User: The target is the co-chaperone DjlA N-terminal domain-containing protein from Saccharospirillaceae.

Target sequence: MIEQILAFFKGESETDDKPALSAEDAAAVLLIEVMMADHDLDHREKDCIQDILARRMSVSKSDAEICVEVAMDRQQETHDLFEFTRVINDTFDEDQRYELIVDLWRVAFADGQLDKFEDHRIRRVCDMLHLHHSHFIRAKSAAQH

Starting binder sequence: NPPLRYKDLTPEQQDFMDDSRDYMAEKLEEYGEEVSTNPEETDYKGMFELFLEKAKKAGQPDYDYFKEEYEKLFLQ

In silico complex, binder last:
């Protein structure tokens, strides 16, 4: 549910051992963290993230817009991605993990240009999701239709 | 056979090497080979062939994918 994702980005203290993120919520947060971590997004990339979030979380486009706006306003840079990739790896099969890499590439290509830092971040996520380099390349090609 | 530097590659070959040369070099270093990806110095066809040889011996899960791409790009 989007409320857990919003709470995460608002910087609520984590005093419990077990966050309640589902695998789809973890995938959504991972996508946001990877694509928004180091810089402002172009409006086309932002729109692409919103569309992907709305689909993945089965929420309205306006709720996805709120999530992106909260994430963009946060003061903390990044969180440890391992927490999210662990949940994803425990729950998603290989095809689901591959589709997440395709979504990362779709955002990266939304403005028609590839940032080399985005390439490196997506490659790192691919490794953390235990995917092969062939998945990385095929996902890049699939996102460029 | 003559080395194929980056500028000697077709655009399709260049696109694949842009995505894969650093990965191949990293794996070759893990296999004990010192390689360069310098566009002006490196024989990219030769590097790919060396990668295939070592990856096969290492049981790399991606071996078949890279073998098929090599055949498509260089052996048509």

Expert: All structures and binding effects discussed here are computed predictions, and none has been measured.

User: What does D19S+P61Y do to the starting binder?

Expert: This candidate is predicted to strengthen binding. On the binder's first helix, D19 forms a salt bridge with target K140 but sits near the like charge of target D119. Serine hydrogen-bonds to both and keeps the backbone hydrogen bond to target H133, while binder D15 gains a salt bridge with K140. In the loop, Y61 rests against target H132, as proline does. Relief of charge repulsion is a plausible reason, though the two changes are not separated. Both carry forward into the incumbent, the best design so far.

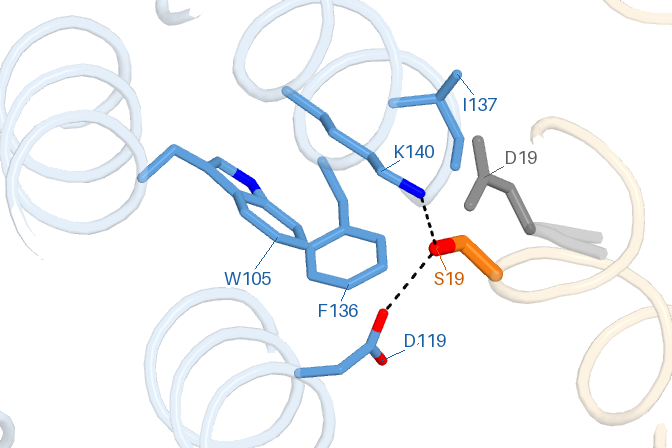
D19S near target D119 and K140, with the old side chain in gray, the new one in orange and target residues in blue. Throughout, dashed lines are the polar contacts of just the one model drawn; a bond that most other predictions lack is treated as absent in the text.

User: What about F16L+D62I?

Expert: The pair is expected to reduce affinity sharply, and no reliable complex is predicted. In the incumbent, F16 lies against target I137. D62, on the third helix, hydrogen-bonds to the backbone of target H133 and S134 and to the S134 side chain. Leucine stays hydrophobic, whereas isoleucine's side chain cannot make those bonds, so D62I is the likelier cause.

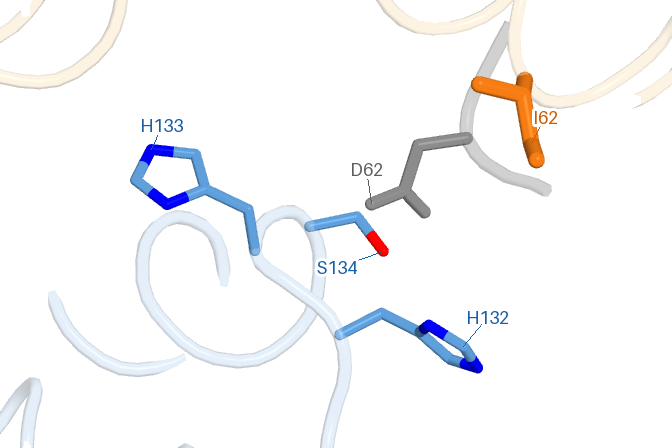
D62I beside target H132, H133 and S134, overlaid on the incumbent's pose.

User: How does F16P+E26R fare?

Expert: It is computed to be highly unfavorable, leaving the binding mode uncertain. Proline replaces the ring that touches target I137 and tends to disrupt helices. Farther along the first helix, E26 forms a salt bridge with target R123, and arginine would set two positive charges face to face. Either change could be responsible.

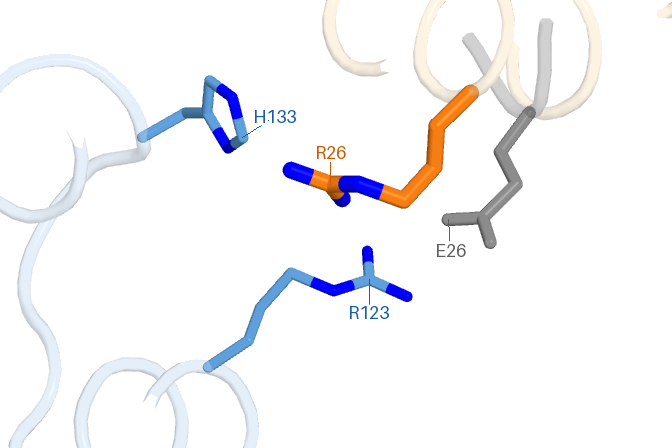
E26R with target R123 and H133, placed on the incumbent's pose.

User: And Y61H+D62L?

Expert: This candidate is predicted to be strongly deleterious, and it has no dependable docked position. Histidine offers target H132 a smaller ring than tyrosine does. Leucine is close to aspartate in size but lacks the oxygens that hold target H133 and S134. Suspicion again falls on position 62, although it has not changed alone.

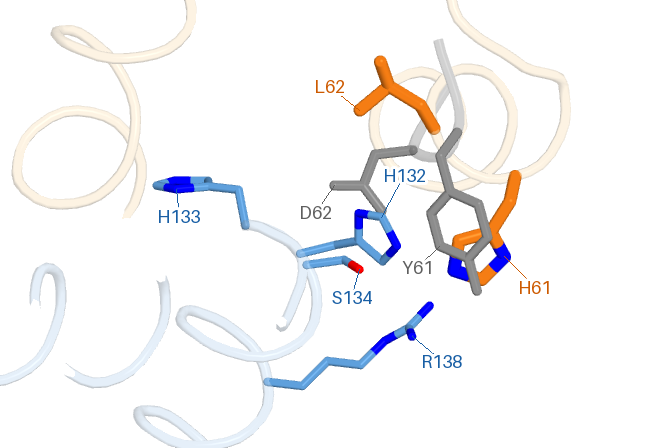
Y61H and D62L near target H132, H133 and S134, superimposed on the incumbent's pose.

User: What happens with S20D alone?

Expert: It is predicted to weaken binding severely. S20, on the first helix, hydrogen-bonds to target H133, and with aspartate the binder cannot be placed with confidence. A larger, charged group may fit poorly in this part of the interface.

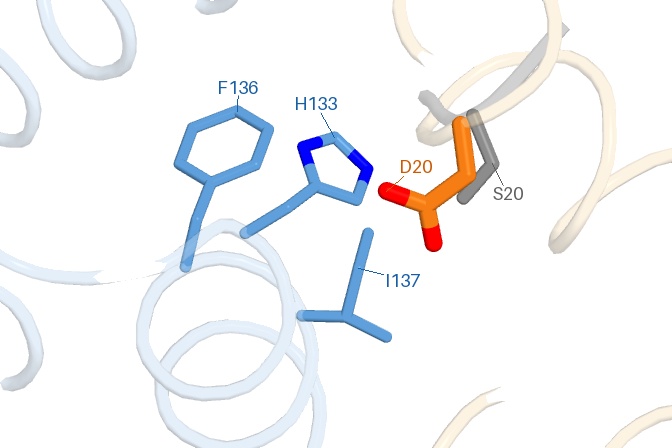
S20D among target H133, F136 and I137, overlaid on the incumbent's pose.

User: What is the effect of Y65L?

Expert: Y65L is expected to reduce affinity greatly. The incumbent's tyrosine extends from the third helix across target S134, I137 and R138, while the leucine candidate yields no trustworthy arrangement. Leucine is hydrophobic but shorter and branched, so it probably cannot cover the same surface as a flat ring.

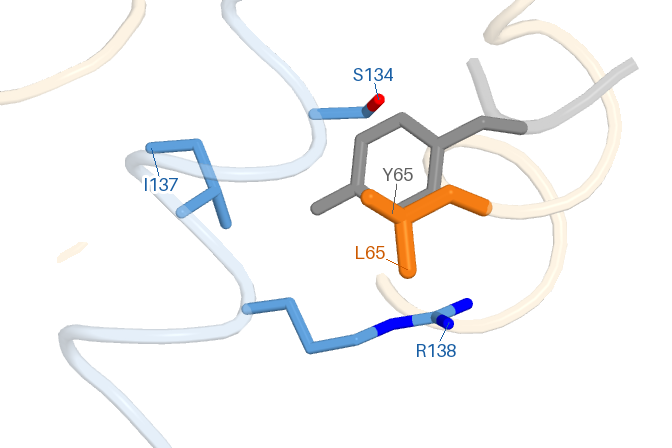
Y65L next to target S134, I137 and R138.

User: How about S19R+Y23T?

Expert: Together they are computed to be very unfavorable, with no well-defined complex. S19 hydrogen-bonds to target D119 and K140. Arginine could pair with the former, but it is bulky and might repel the latter. On the same helix, threonine removes the Y23 ring that leans on target H133. The two effects cannot be told apart.

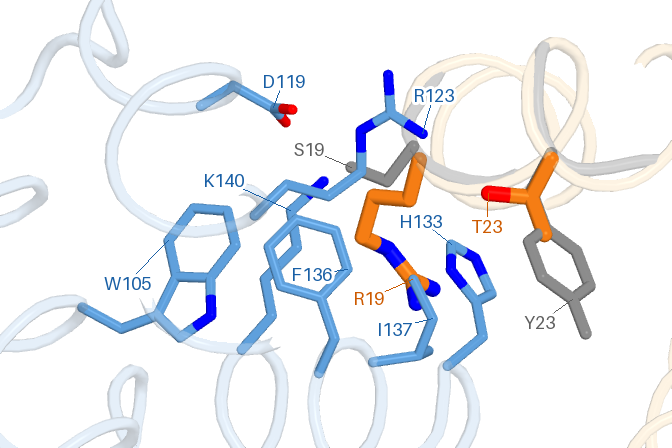
S19R and Y23T with target D119, H133 and K140, shown on the incumbent's pose.

User: What does D62K do?

Expert: This single change is predicted to be severely deleterious, and the modelled complex becomes unreliable. Aspartate's short, negative side chain suits the backbone NH groups of target H133 and S134 and the S134 hydroxyl. Lysine is long and positive, and cannot accept those hydrogen bonds. This supports reading D62 as an anchor, in line with the isoleucine and leucine candidates.

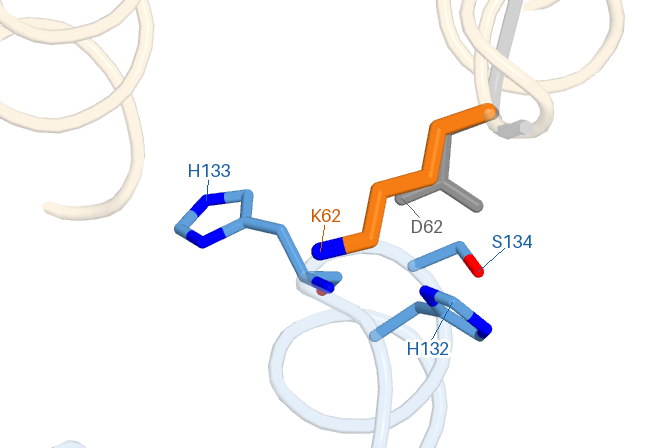
D62K facing target H132, H133 and S134, overlaid on the incumbent's pose.

User: Where does F16M+E26S come out?

Expert: It is predicted to weaken binding, though less drastically. Methionine only grazes target I137, and S26 makes no lasting contact in place of the salt bridge to target R123. The D15 salt bridge to target K140 and the S19 hydrogen bond to target D119 also disappear. New packing of S19 on target I137 and Y61 on target H135 apparently does not compensate, so the incumbent stays.

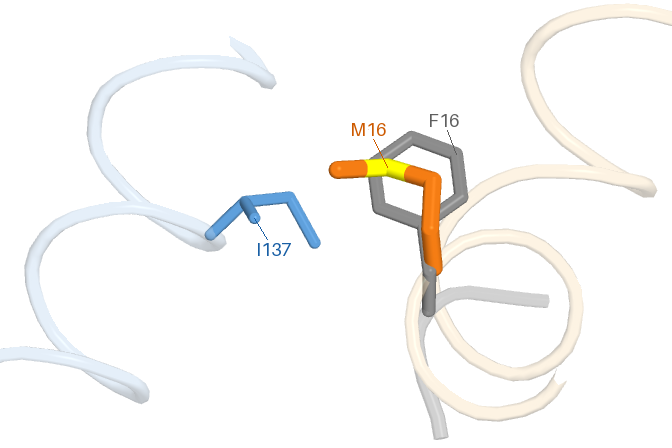
F16M beside target I137.

User: What about Y65I?

Expert: The change is computed to be strongly unfavorable. Where tyrosine spans target S134, I137 and R138, isoleucine gives no credible bound structure. The result matches leucine's, which suggests that hydrophobicity alone is not enough at this position.

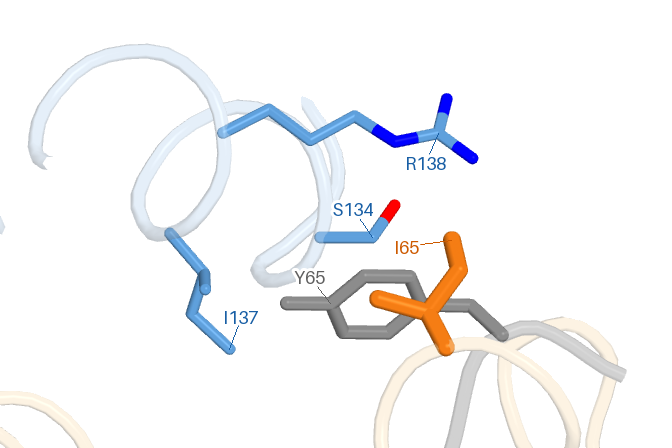
Y65I with target S134, I137 and R138.

User: And S20N?

Expert: S20N is expected to reduce affinity steeply, and the binder's placement becomes doubtful. Asparagine could in principle replace serine's hydrogen bond to target H133, and it carries no charge. Since it fares like aspartate, the size or shape they share is a likelier problem than charge.

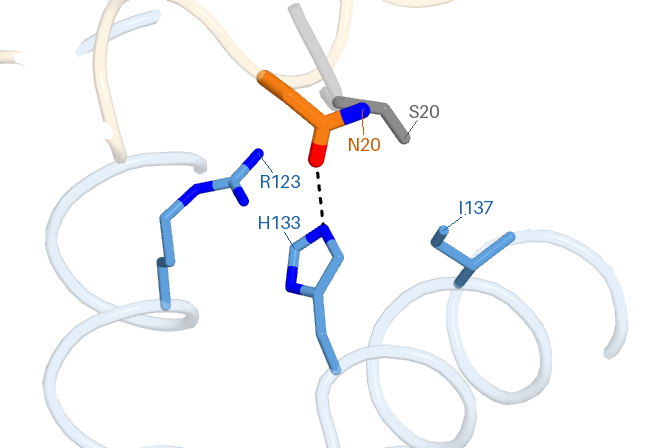
S20N near target H133 and I137.

User: How does S19D+S20N+Q60D+Y61P compare?

Expert: It is predicted to be far more weakly bound than the incumbent, with no settled binding mode. S19D restores the negative charge near target D119, and Y61P returns proline to the loop beside target H132. Q60 has no stable target contact to lose. S20N, next to target H133, has a large effect alone, so little can be learned about the other changes.

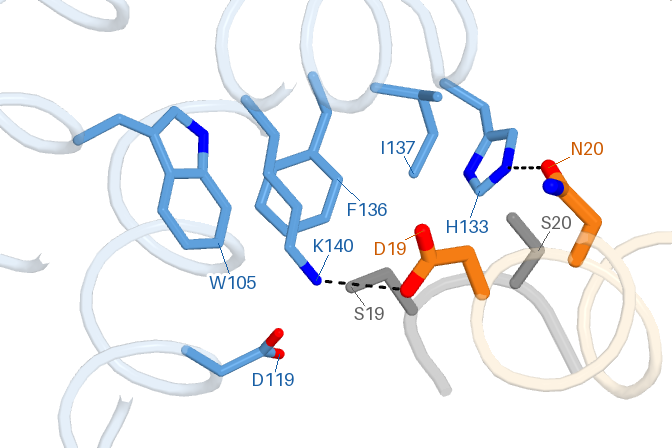
S19D and S20N amid target D119, H133, I137 and K140.

User: What comes of Y23E+E26N+D62N+Y65F?

Expert: The combination is predicted to be highly deleterious and gives no convincing complex. It removes the Y23 ring from target H133 and the charge that pairs E26 with target R123. It also neutralizes D62, the hydrogen-bond partner of target H133 and S134, and takes the hydroxyl off Y65. With so much altered, no single change can be blamed.

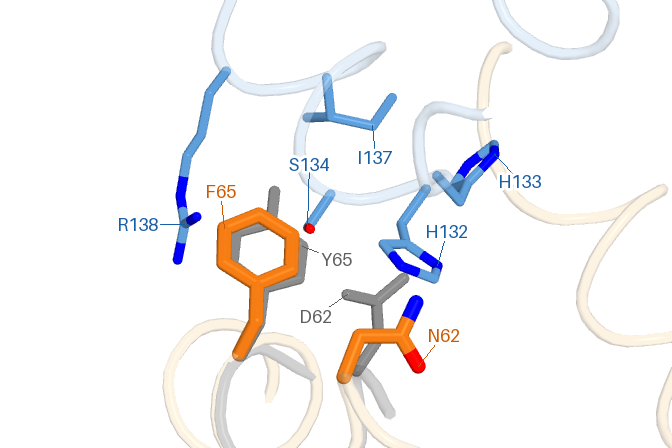
D62N and Y65F near target H133, S134, I137 and R138, set on the incumbent's pose.

User: What about Y65F by itself?

Expert: It is expected to enhance affinity. Phenylalanine covers target S134, I137 and R138 just as tyrosine does, so the contacts do not explain the gain. Taken with the leucine and isoleucine results, it suggests that the aromatic ring matters and the hydroxyl is dispensable. Y65F joins the incumbent.

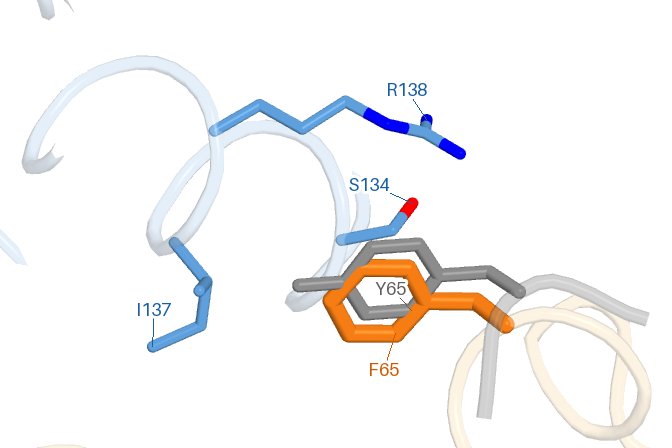
Y65F against target S134, I137 and R138.

User: How does S20T fare?

Expert: S20T is predicted to be neutral. Threonine packs against target H133 in place of serine's hydrogen bond, so that bond appears replaceable. The position seems to accept small hydroxyl-bearing side chains more readily than aspartate or asparagine. The incumbent keeps serine.

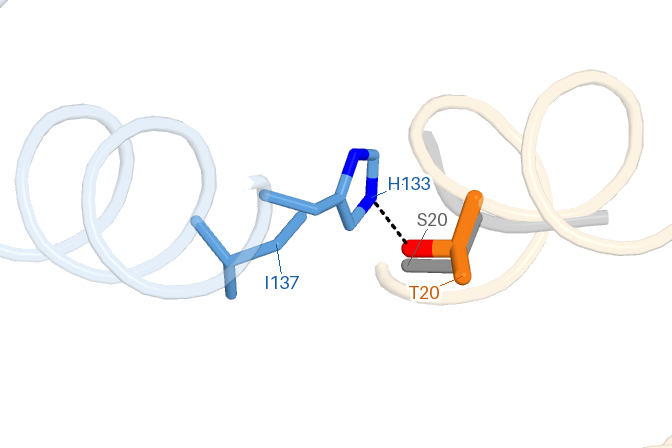
S20T beside target H133 and I137.

User: What does D15N+F16L+S20T+R21A do?

Expert: This candidate is predicted to be beneficial. N15 keeps the backbone hydrogen bond to target K140 and trades aspartate's salt bridge for hydrogen bonds to target K140 and Q144. L16 preserves the packing on target I137, which binder F66 now also reaches. T20 gives up the hydrogen bond to target H133 and only brushes H133 and I137, while neither arginine nor alanine at 21 steadily touches the target.

The new link to Q144 may contribute, but no single change can take the credit. Leucine's acceptance here also points to D62I as the trouble in F16L+D62I. All four changes enter the incumbent.

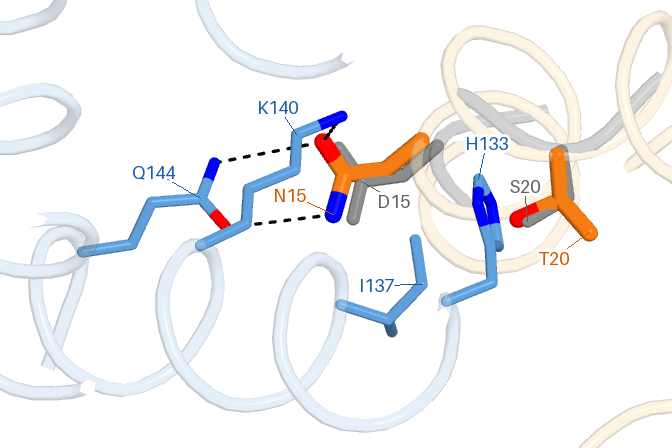
D15N and S20T with target H133, I137, K140 and Q144.

User: And N15I+D18E+E26K+F65I?

Expert: These changes are expected to reduce affinity drastically, leaving no reliable bound structure. I15 cannot make asparagine's side-chain hydrogen bonds to target K140 and Q144, and K26 brings a like charge to target R123. D18 has only a glancing contact with target D119. F65I removes the ring from target S134, I137 and R138, and isoleucine's earlier result there suggests this alone could suffice.

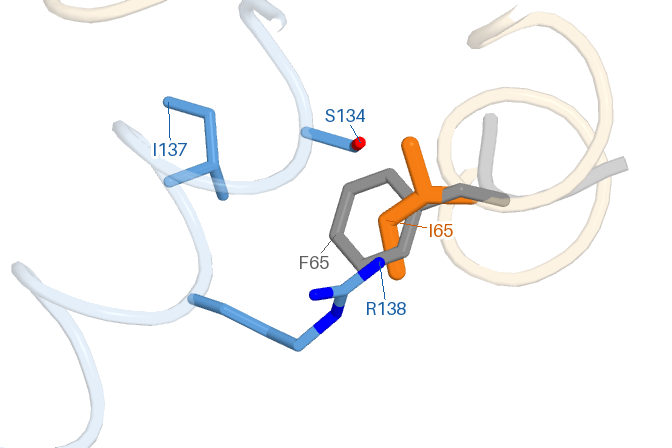
F65I near target S134, I137 and R138, overlaid on the incumbent's pose.

User: What is the outcome for Y23T+F65E?

Expert: The pair is computed to be very unfavorable, and how it would dock is unclear. Two aromatic contacts are removed, Y23 on target H133 and F65 across target S134, I137 and R138. Glutamate might pair with R138 but would be a poor neighbor for the nonpolar I137. The loss cannot be divided between the changes.

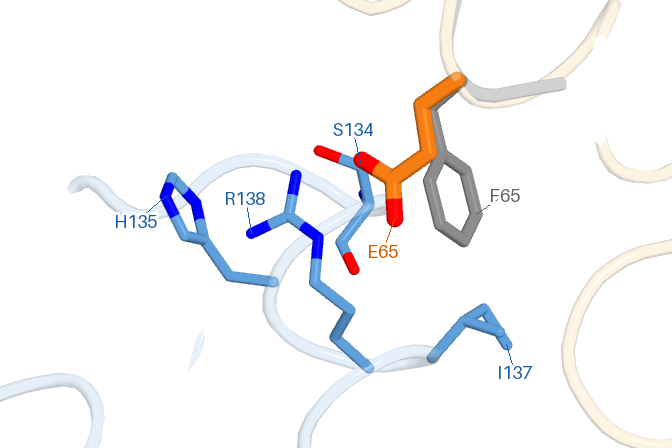
F65E with target S134, I137 and R138, placed on the incumbent's pose.

User: What about N15Q?

Expert: N15Q is predicted to weaken binding. Glutamine retains the hydrogen bond to target Q144 and the backbone hydrogen bond to target K140, but its side chain merely packs against K140 where asparagine's hydrogen-bonds. The extra methylene probably puts the amide out of position, and the incumbent keeps asparagine.

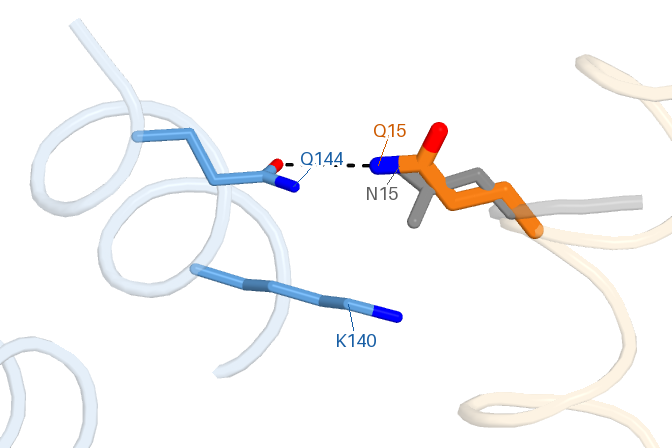
N15Q beside target K140 and Q144.

User: Which design is best overall?

Expert: It is the incumbent carrying D15N+F16L+D19S+S20T+R21A+P61Y+Y65F. It is predicted to bind much more strongly than the starting design, with a confidently modelled interface.

Final binder sequence: NPPLRYKDLTPEQQNLMDSTADYMAEKLEEYGEEVSTNPEETDYKGMFELFLEKAKKAGQYDYDFFKEEYEKLFLQ

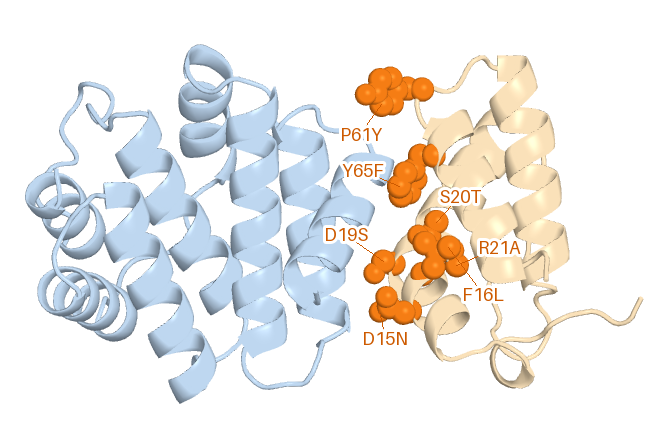
The whole final complex, with the target in pale blue, the binder in pale orange and side chains that differ from the start as orange spheres.

User: What does this target want from a binder?

Expert: The predictions favor a binder that surrounds the target's H132 to R138 stretch. The clearest preferences are on the binder's third helix: aspartate at 62 to hydrogen-bond with target H133 and S134, and an aromatic ring at 65, preferably phenylalanine, across target S134, I137 and R138. Binder Y23, Y61 and F66 add rings against target H133, H132 and H135, and H133 and I137, respectively, though their separate contributions are unknown.

On the first helix, the predictions favor asparagine at 15 for target K140 and Q144, leucine or phenylalanine at 16 for target I137, and serine or threonine at 20. Serine at 19, between target D119 and K140, and glutamate at 26, opposite target R123, are also favored, but that evidence comes only from combined changes.

The single changes predicted to be most harmful are aspartate or asparagine at 20, lysine at 62, and leucine or isoleucine at 65, with a smaller penalty for glutamine at 15. Combined changes also argue, less firmly, against nonpolar side chains at 62, proline at 16, loss of the ring at 23 and positive charge at 19 or 26.